# A nanobody against a cupin domain-containing protein

The most distinctive residue of this site was a glutamate on a strand near the target's C-terminus, where all three CDRs of the starting nanobody converged. The target was a cupin domain-containing protein from Pseudomonadota. Nothing was tested at the bench: the structures and the effects on binding were all computed.

Target sequence: MSSVAVNLRQALDTIPDDQPFSLLGHHRCDEESMVGVITIHNTRPDGCWERHPRGDELLVILDGRMTMRVRQPDGALLAHELAPGHALLIPRGLPHTATLHTPSIKVLFVTPRYGTEEWVEPVPAG

Starting nanobody: EVQLVESGGGLVQPGGSLRLSCAASGFTLSTYGMSWVRQAPGKGLEWIGRIRISGLAIYNPSLESLVTISRDNSKNTLYLQMNSLRAEDTATYYCARPAPGSSDGGLDFDYWGQGTTVTVSS

The predicted pose of the binder on its target:
């Protein structure tokens, strides 16, 4: 399954007249996920990677701008440009890394509570 | 060279609170996940928790209500706040840097501090 970015305002604007909702995706988790908000400061170099083997991740950008690069199951590196009002669904186990374009970002997260792996690795040049 | 130096240990009464510090040098603290572990006299290592690179803290469920991990990136320093301390919390407390790619809750560390001793006794 591939990572998916959604413009939430656009998704709301395109709901059919006879339905009150748009399904953005599914969140699967082996145990529990944490749901919270965080401010991440732009104080570190690019190339800080994470993956969550135990479940899917949902991020909603509330403030700031960033590029999230996600390694897809086929090995491709997909870049998502994210701004306030964007949501990103990252399937379990996909390595991902953020480049922040503002001094900080504010994010609502739904992230597996356990089992996260993280490391530092240069971001591949385009 | 990478160094981790814990401080702030000492004697504290039951029910008390204590904040431990871990001064990091030789690397930028904010680019690594960091863990606290402890070892009571005659016992094995017990993982307390980890602060991920993002700043999100994850704790051993048995300690979650008693501890808080934080960091101050401007001082390159990691902290462990402990509250409502009990006699069983007597231990040597270590900060440690997880090996790259290691999972939360693991004890696979590249670097350790020398530890700071906390004694909880009336």
């Amino acid at each position: 399954m591939s990572s998916v970015a959604v413009n939430l305002r656009q998704a709301l604007d395109t709901i059919p007249d006879d339905q009150p909702f748009s399904l953005l995706g599914h969140h699967r988790c082996d145990e529990e996920s944490m749901v919270g908000v965080i401010t991440i400061h732009n104080t570190r170099p690019d190339g800080c990677w994470e993956r969550h083997p135990r479940g899917d991740e949902l991020l909603v950008i509330l403030d700031g701008r960033m590029t999230m690069r996600v390694r897809q199951p086929d090995g491709a590196l997909l870049a998502h440009e994210l701004a306030p009002g964007h949501a990103l669904l990252i399937p379990r186990g996909l390595p991902h890394t953020a480049t922040l374009h503002t001094p900080s970002i504010k994010v609502l997260f739904v992230t597996p509570r356990y089992g996260t792996e993280e490391w530092v690795e240069p971001v591949p040049a385009g | 060279e990478v160094q981790l130096v814990e401080s702030g240990g000492g004697l504290v009464q039951p029910g008390g609170s204590l904040r431990l510090s871990c001064a990091a040098s030789g690397f930028t603290l904010s680019t690594y996940g960091m863990s606290w572990v402890r070892q009571a006299p005659g016992k094995g290592l017990e993982w307390i928790g980890r602060i991920r690179i993002s700043g999100l803290a994850i704790y051993n469920p048995s300690l979650e209500s008693l501890v808080t991990i934080s960091r101050d990136n401007s001082k390159n320093t990691l902290y462990l706040q402990m509250n409502s301390l009990r006699a069983e919390d007597t231990a040597t407390y270590y900060c440690a840097r997880p090996a790259p790619g290691s999972s939360d809750g693991g004890l696979d560390f590249d670097y350790w501090g020398q530890g700071t001793t906390v004694t909880v006794s009336s």

Numbering runs sequentially along each chain, without an antibody scheme. That glutamate, target E118, formed a salt bridge with binder R50 and hydrogen bonds with the backbones of binder G33, I53 and G101. Nearby, CDR2 and CDR3 met the target's R113–T116 loop. Each candidate was built on the best design so far, the working design, and compared with it.

## CDR3 along the target loop

Candidate 1 was D104F, and in two words its predicted binding was far worse. Binder D104 had lain against target T116 and hydrogen-bonded to its backbone. With phenylalanine, the nanobody could not be placed reliably. I suspect a bulky, nonpolar ring disturbed that close polar pairing.

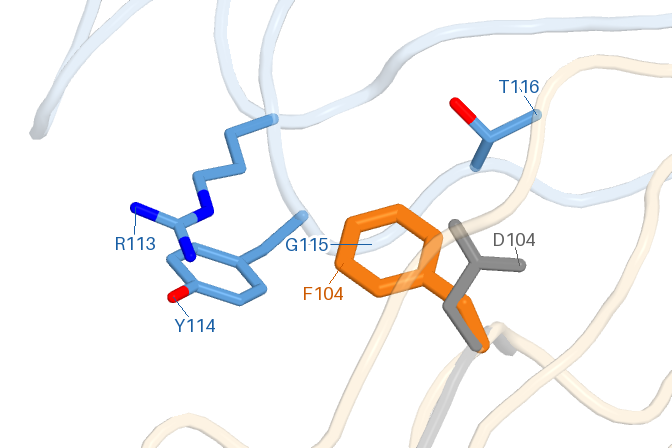
D104F laid onto the earlier design's pose, with the old side chain gray, the new one orange and target R113–T116 blue. Here and below, any dashes link polar atoms that lie close in one sampled model; the text goes by what most predictions agree on, which may be fewer bonds.

Candidate 2, Y59L with D104G, was expected to be severely detrimental to binding relative to the working design. Binder Y59, in CDR2, had only grazed target Y114, whereas D104 had been bonded to target T116. No trustworthy pose emerged. Glycine may have left CDR3 too flexible, though the swaps were not separated.

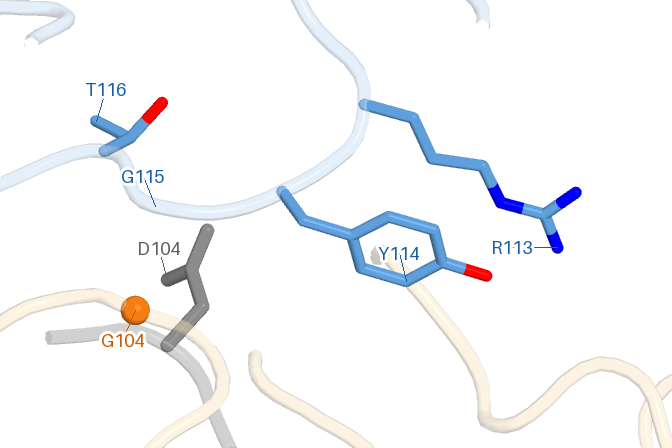
D104G beside target R113, Y114, G115 and T116.

Judged against the working design, candidate 3, S103F, conferred greatly diminished binding in the model. Binder S103 had hydrogen-bonded to the backbone of target G115, and the variant had no dependable placement. There was probably too little room for a ring so near the target's main chain.

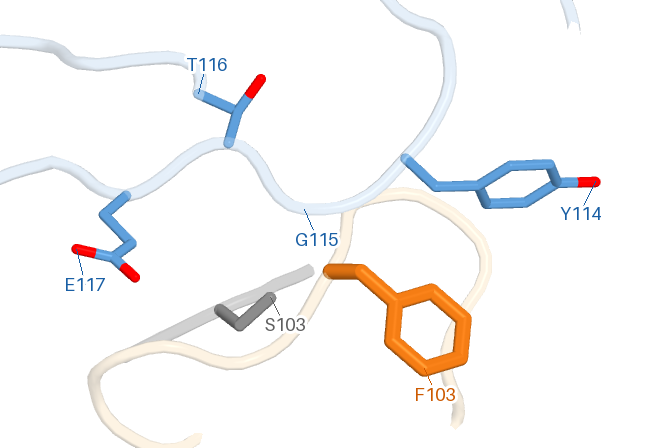
S103F with target Y114 through E117.

## CDR1 and the hydrophobic patch under CDR2

With candidate 4, Y32F, recognition of the target was predicted to continue essentially unaltered. Binder Y32, in CDR1, had just brushed target E118, and phenylalanine made no lasting contact. The hydroxyl apparently contributed little, and the tyrosine stayed.

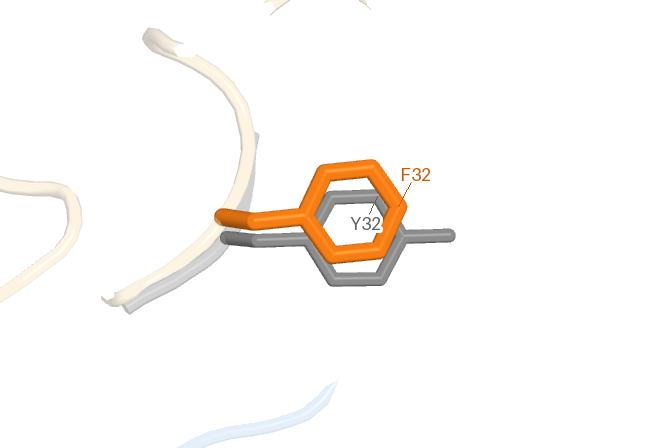
Y32F, with no target residue near enough to draw.

Candidate 5, carrying L56W, S102D and S103F, was modelled as engaging the target far less strongly than the working design did. Binder L56 had rested on target M34 and F109, a good hydrophobic match, while S102 had skimmed target T116–E118. The variant could not be positioned with confidence. S103F had done that alone, so I could not judge the other swaps.

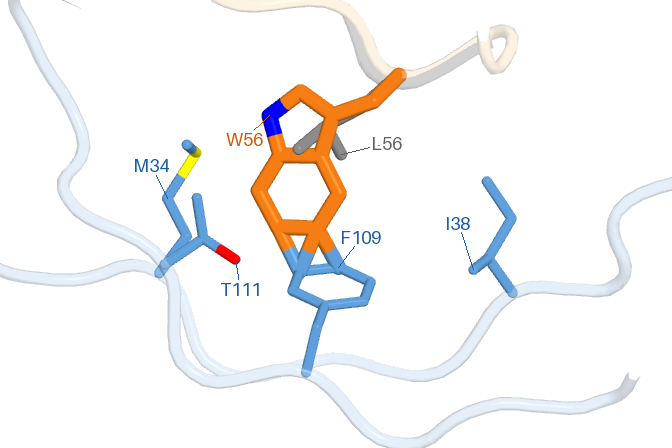
L56W among target M34, I38, F109 and T111.

## The margins of CDR2 and CDR3

Candidate 6 was A99K, and my one word for its prediction was better. Neither alanine nor lysine at this CDR3 position held a target contact, and binder D104 even lost a hydrogen bond to the backbone of target T116. The contacts did not explain the gain. A99K entered the working design.

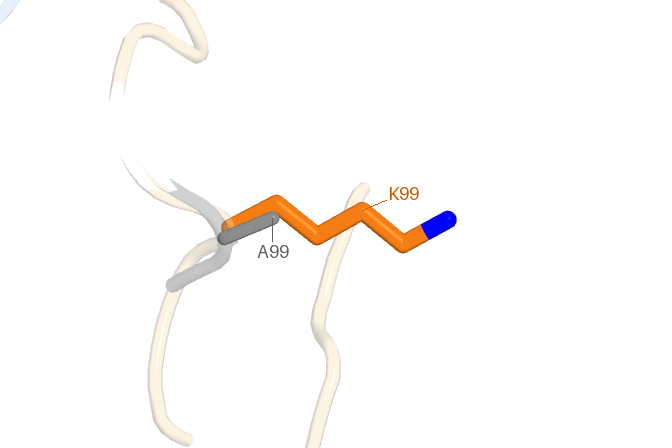
A99K, with no target residue within drawing distance.

Candidate 7, S54T, was predicted to be roughly neutral for binding relative to the new working design. Binder S54, in CDR2, had lightly touched target I38, I40, R44 and E50. Threonine, with its extra methyl group, settled against I40, but the contact brought no evident benefit and the swap was not kept here.

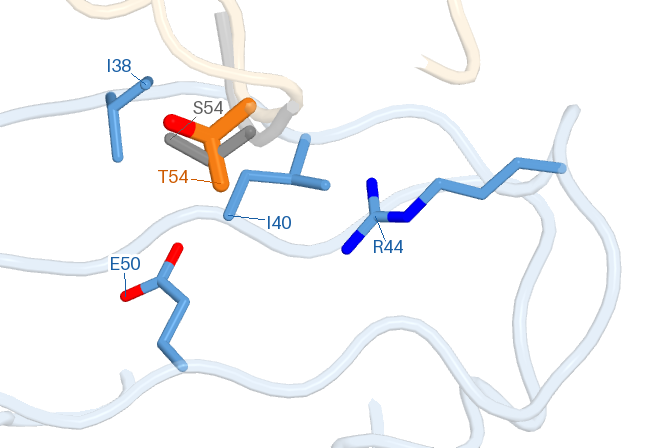
S54T near target I38, I40, R44 and E50.

Candidate 8 combined S54T, S102A and G105D, which conferred improved computed binding over the working design. Binder T54 again met target I40, and A102 stayed as peripheral as the serine. Where glycine had made no stable contact, binder D105 formed a salt bridge with target R54 and leaned on target Y114.

That tyrosine also gained packing from binder W47 and I58 and a hydrogen bond from the Y59 backbone, while binder G33 and S103 lost their hydrogen bonds to target E118 and G115, respectively. The new charge pair was my preferred explanation, although G105D was never tried alone. All three swaps were carried forward.

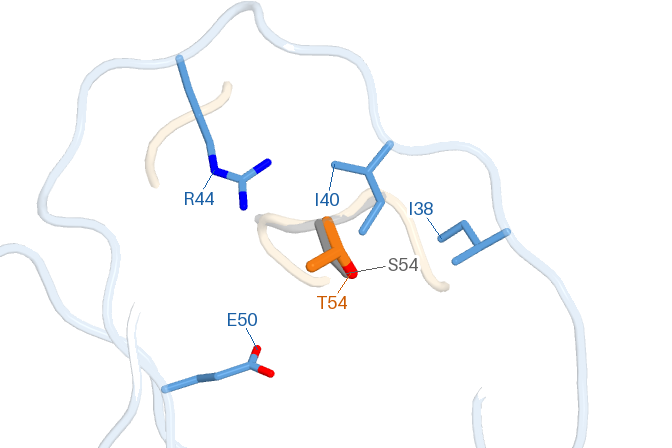
S54T in this combination, with target I38, I40, R44 and E50.

When A57T and P98A were made in candidate 9, recognition was expected to improve. Binder position 57 went from no regular contact to a glancing one with target M34, and position 98 made none either way. Elsewhere, binder P100 came to rest on target W119, and T54 eased off target I40. Removing a proline may have let CDR3 resettle, but neither swap was isolated. Both joined the working design.

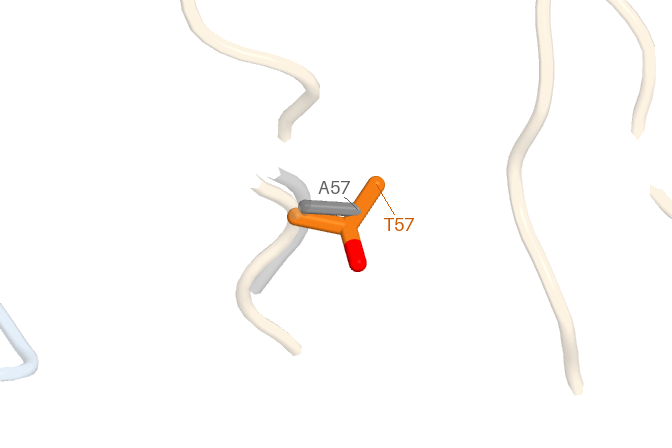
A57T, without any target residue close enough to show.

## Around target Y114 and E118

At a glance, candidate 10, with T28P, L29I and R52Y, seemed to hurt predicted binding badly. The CDR1 positions, 28 and 29, had no persistent target contact before or after. Binder R52 had hydrogen-bonded to target T116 and the backbones of P112 and R113. Tyrosine kept the packing against target T116 and E118 but none of those bonds. Binder W47 and Y59 also let go of target Y114, and I53 lost its bond to target R44, though G33 regained its bond to E118.

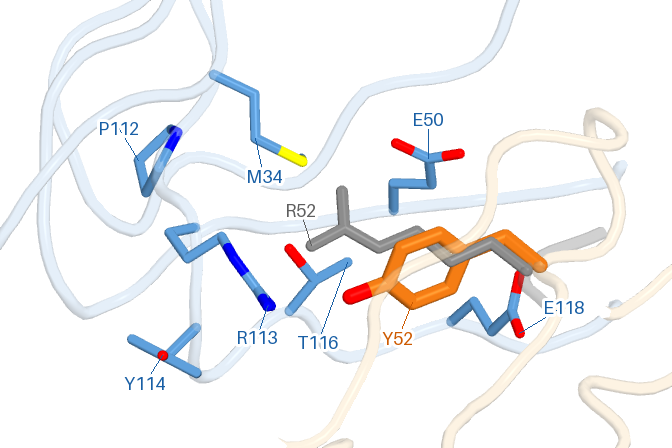
R52Y surrounded by target residues including P112, R113, T116 and E118.

Candidate 11 paired S103G with D105G, and I would sum up its prediction as much worse. Binder position 103 remained a marginal contact, but losing D105 removed the salt bridge to target R54 and the packing on Y114. Binder W47 and Y59 also left Y114, while D104 lost its bond to target G115 and sat near the like charge of E118. The binder's G33 bond to E118 returned. This supported a role for D105, though the added glycines could also have loosened the loop.

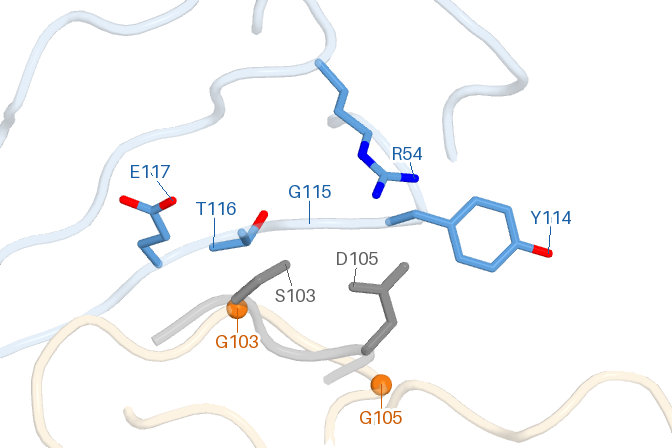
S103G and D105G beside target R54 and Y114–E117.

Candidate 12, with S30N, T54S and S103P, was computed to be about neutral relative to the working design, which stayed unchanged. Binder N30 brushed target T43 as well as R44, and position 54 kept the same faint contacts. Proline fitted against target G115, which serine had by then only skirted. Position 103 apparently needed no hydroxyl in this background.

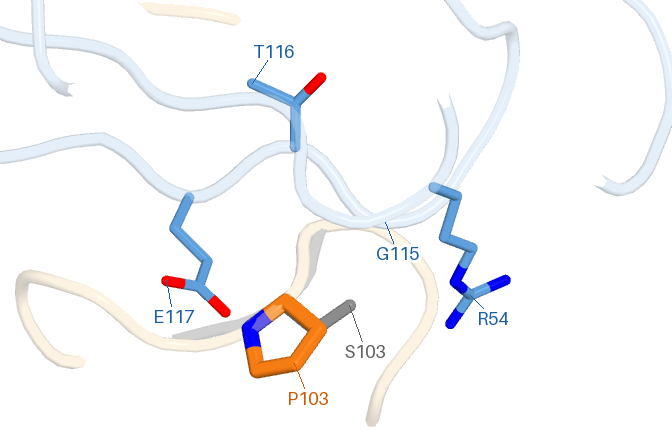
S103P with target R54, G115, T116 and E117.

Set against the working design, candidate 13, with R52D, P100H and D104K, conferred sharply diminished predicted binding. It reversed the charges of binder R52 and D104, both bonded to the target loop, and replaced the proline lying on target W119. No credible pose remained. Either reversal could have disrupted the loop contacts, but I could not apportion blame.

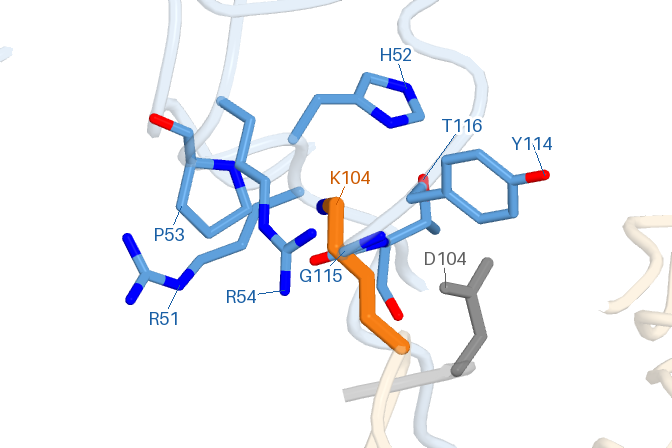
D104K laid onto the earlier design's pose, near target R51–R54 and Y114–T116.

With R52Y made alone, in candidate 14, recognition was predicted to deteriorate. Tyrosine again lay against target T116 and E118 without arginine's hydrogen bonds, and binder W47, I58 and Y59 lost their hold on target Y114. Renewed contacts from binder G33 to target E118 and from T54 to I40 did not compensate. A phenol presumably could not replace the spread of donors on a guanidinium group. The drop was smaller than in candidate 10, suggesting that the CDR1 swaps there had added a cost.

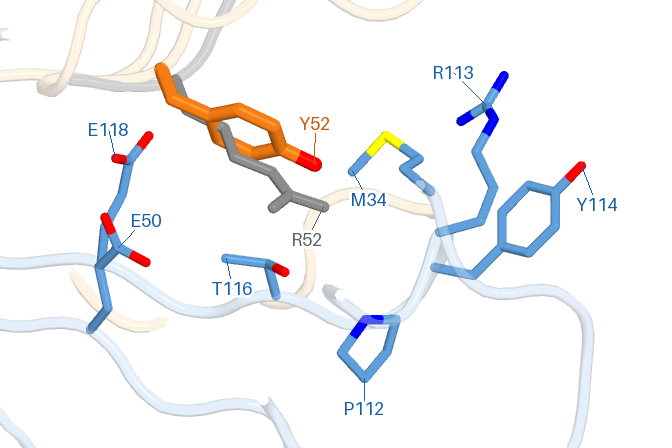
R52Y alone, with target residues including P112, R113, Y114, T116 and E118.

On a quick reading, candidate 15, with I53F, T57V and G101V, seemed to hurt modelled binding severely. Binder I53 had nestled against target R44, C48 and E118. Phenylalanine additionally reached target W119 and V120, but lost the backbone hydrogen bond to R44. Binder V101 kept its backbone pairing with E118 and met W119, while V57 lost the light touch on target M34.

Binder T54 regained target I40, but the Y59 bond to target Y114 disappeared, as did the packing of P100 on target W119 and of D104 on target G115. The added bulk may have pushed the loops out of place, though no single swap could be blamed.

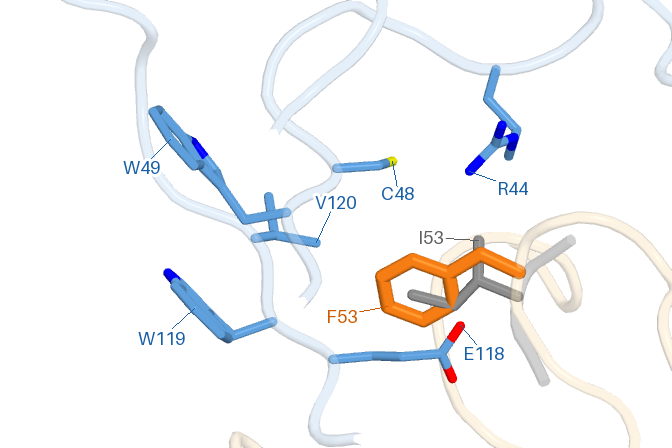
I53F against target R44, C48, W49 and E118–V120.

## The whole interface

The best design was candidate 9, which carried S54T, A57T, P98A, A99K, S102A and G105D. It was predicted to bind far better than the starting nanobody, with a confidently modelled interface.

Final nanobody: EVQLVESGGGLVQPGGSLRLSCAASGFTLSTYGMSWVRQAPGKGLEWIGRIRITGLTIYNPSLESLVTISRDNSKNTLYLQMNSLRAEDTATYYCARAKPGASDDGLDFDYWGQGTTVTVSS

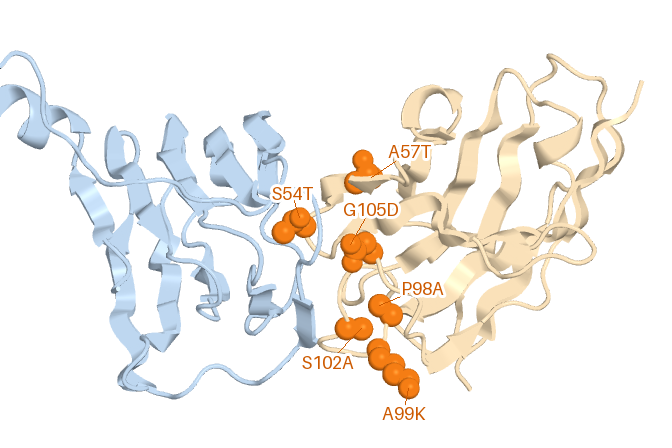
The final complex, with the target pale blue, the binder pale orange and side chains that differ from the start as orange spheres.

The predictions favored a polar grip on the target's P112–E118 stretch. On the binder, that meant arginine at 50 to pair with target E118, arginine at 52 and aspartate at 104 to hydrogen-bond along the loop, and backbone bonds to E118 from I53 and G101. Acidic side chains met the flanking arginines: binder E64 paired with target R113, and D105, probably a real contributor, with target R54.

Around that core, the favored design had hydrophobic side chains: binder W47, I58 and P61 on target Y114, L56 on target M34 and F109, and P100 on target W119. Serine or threonine served at binder position 54, as did serine or proline at 103, and lysine at 99 helped for no visible reason. The predictions argued against aromatic rings at 52, 103 and 104 and, from combined swaps only, against extra CDR3 glycines, reversed charges at 52 and 104, and more bulk at 53 and 101.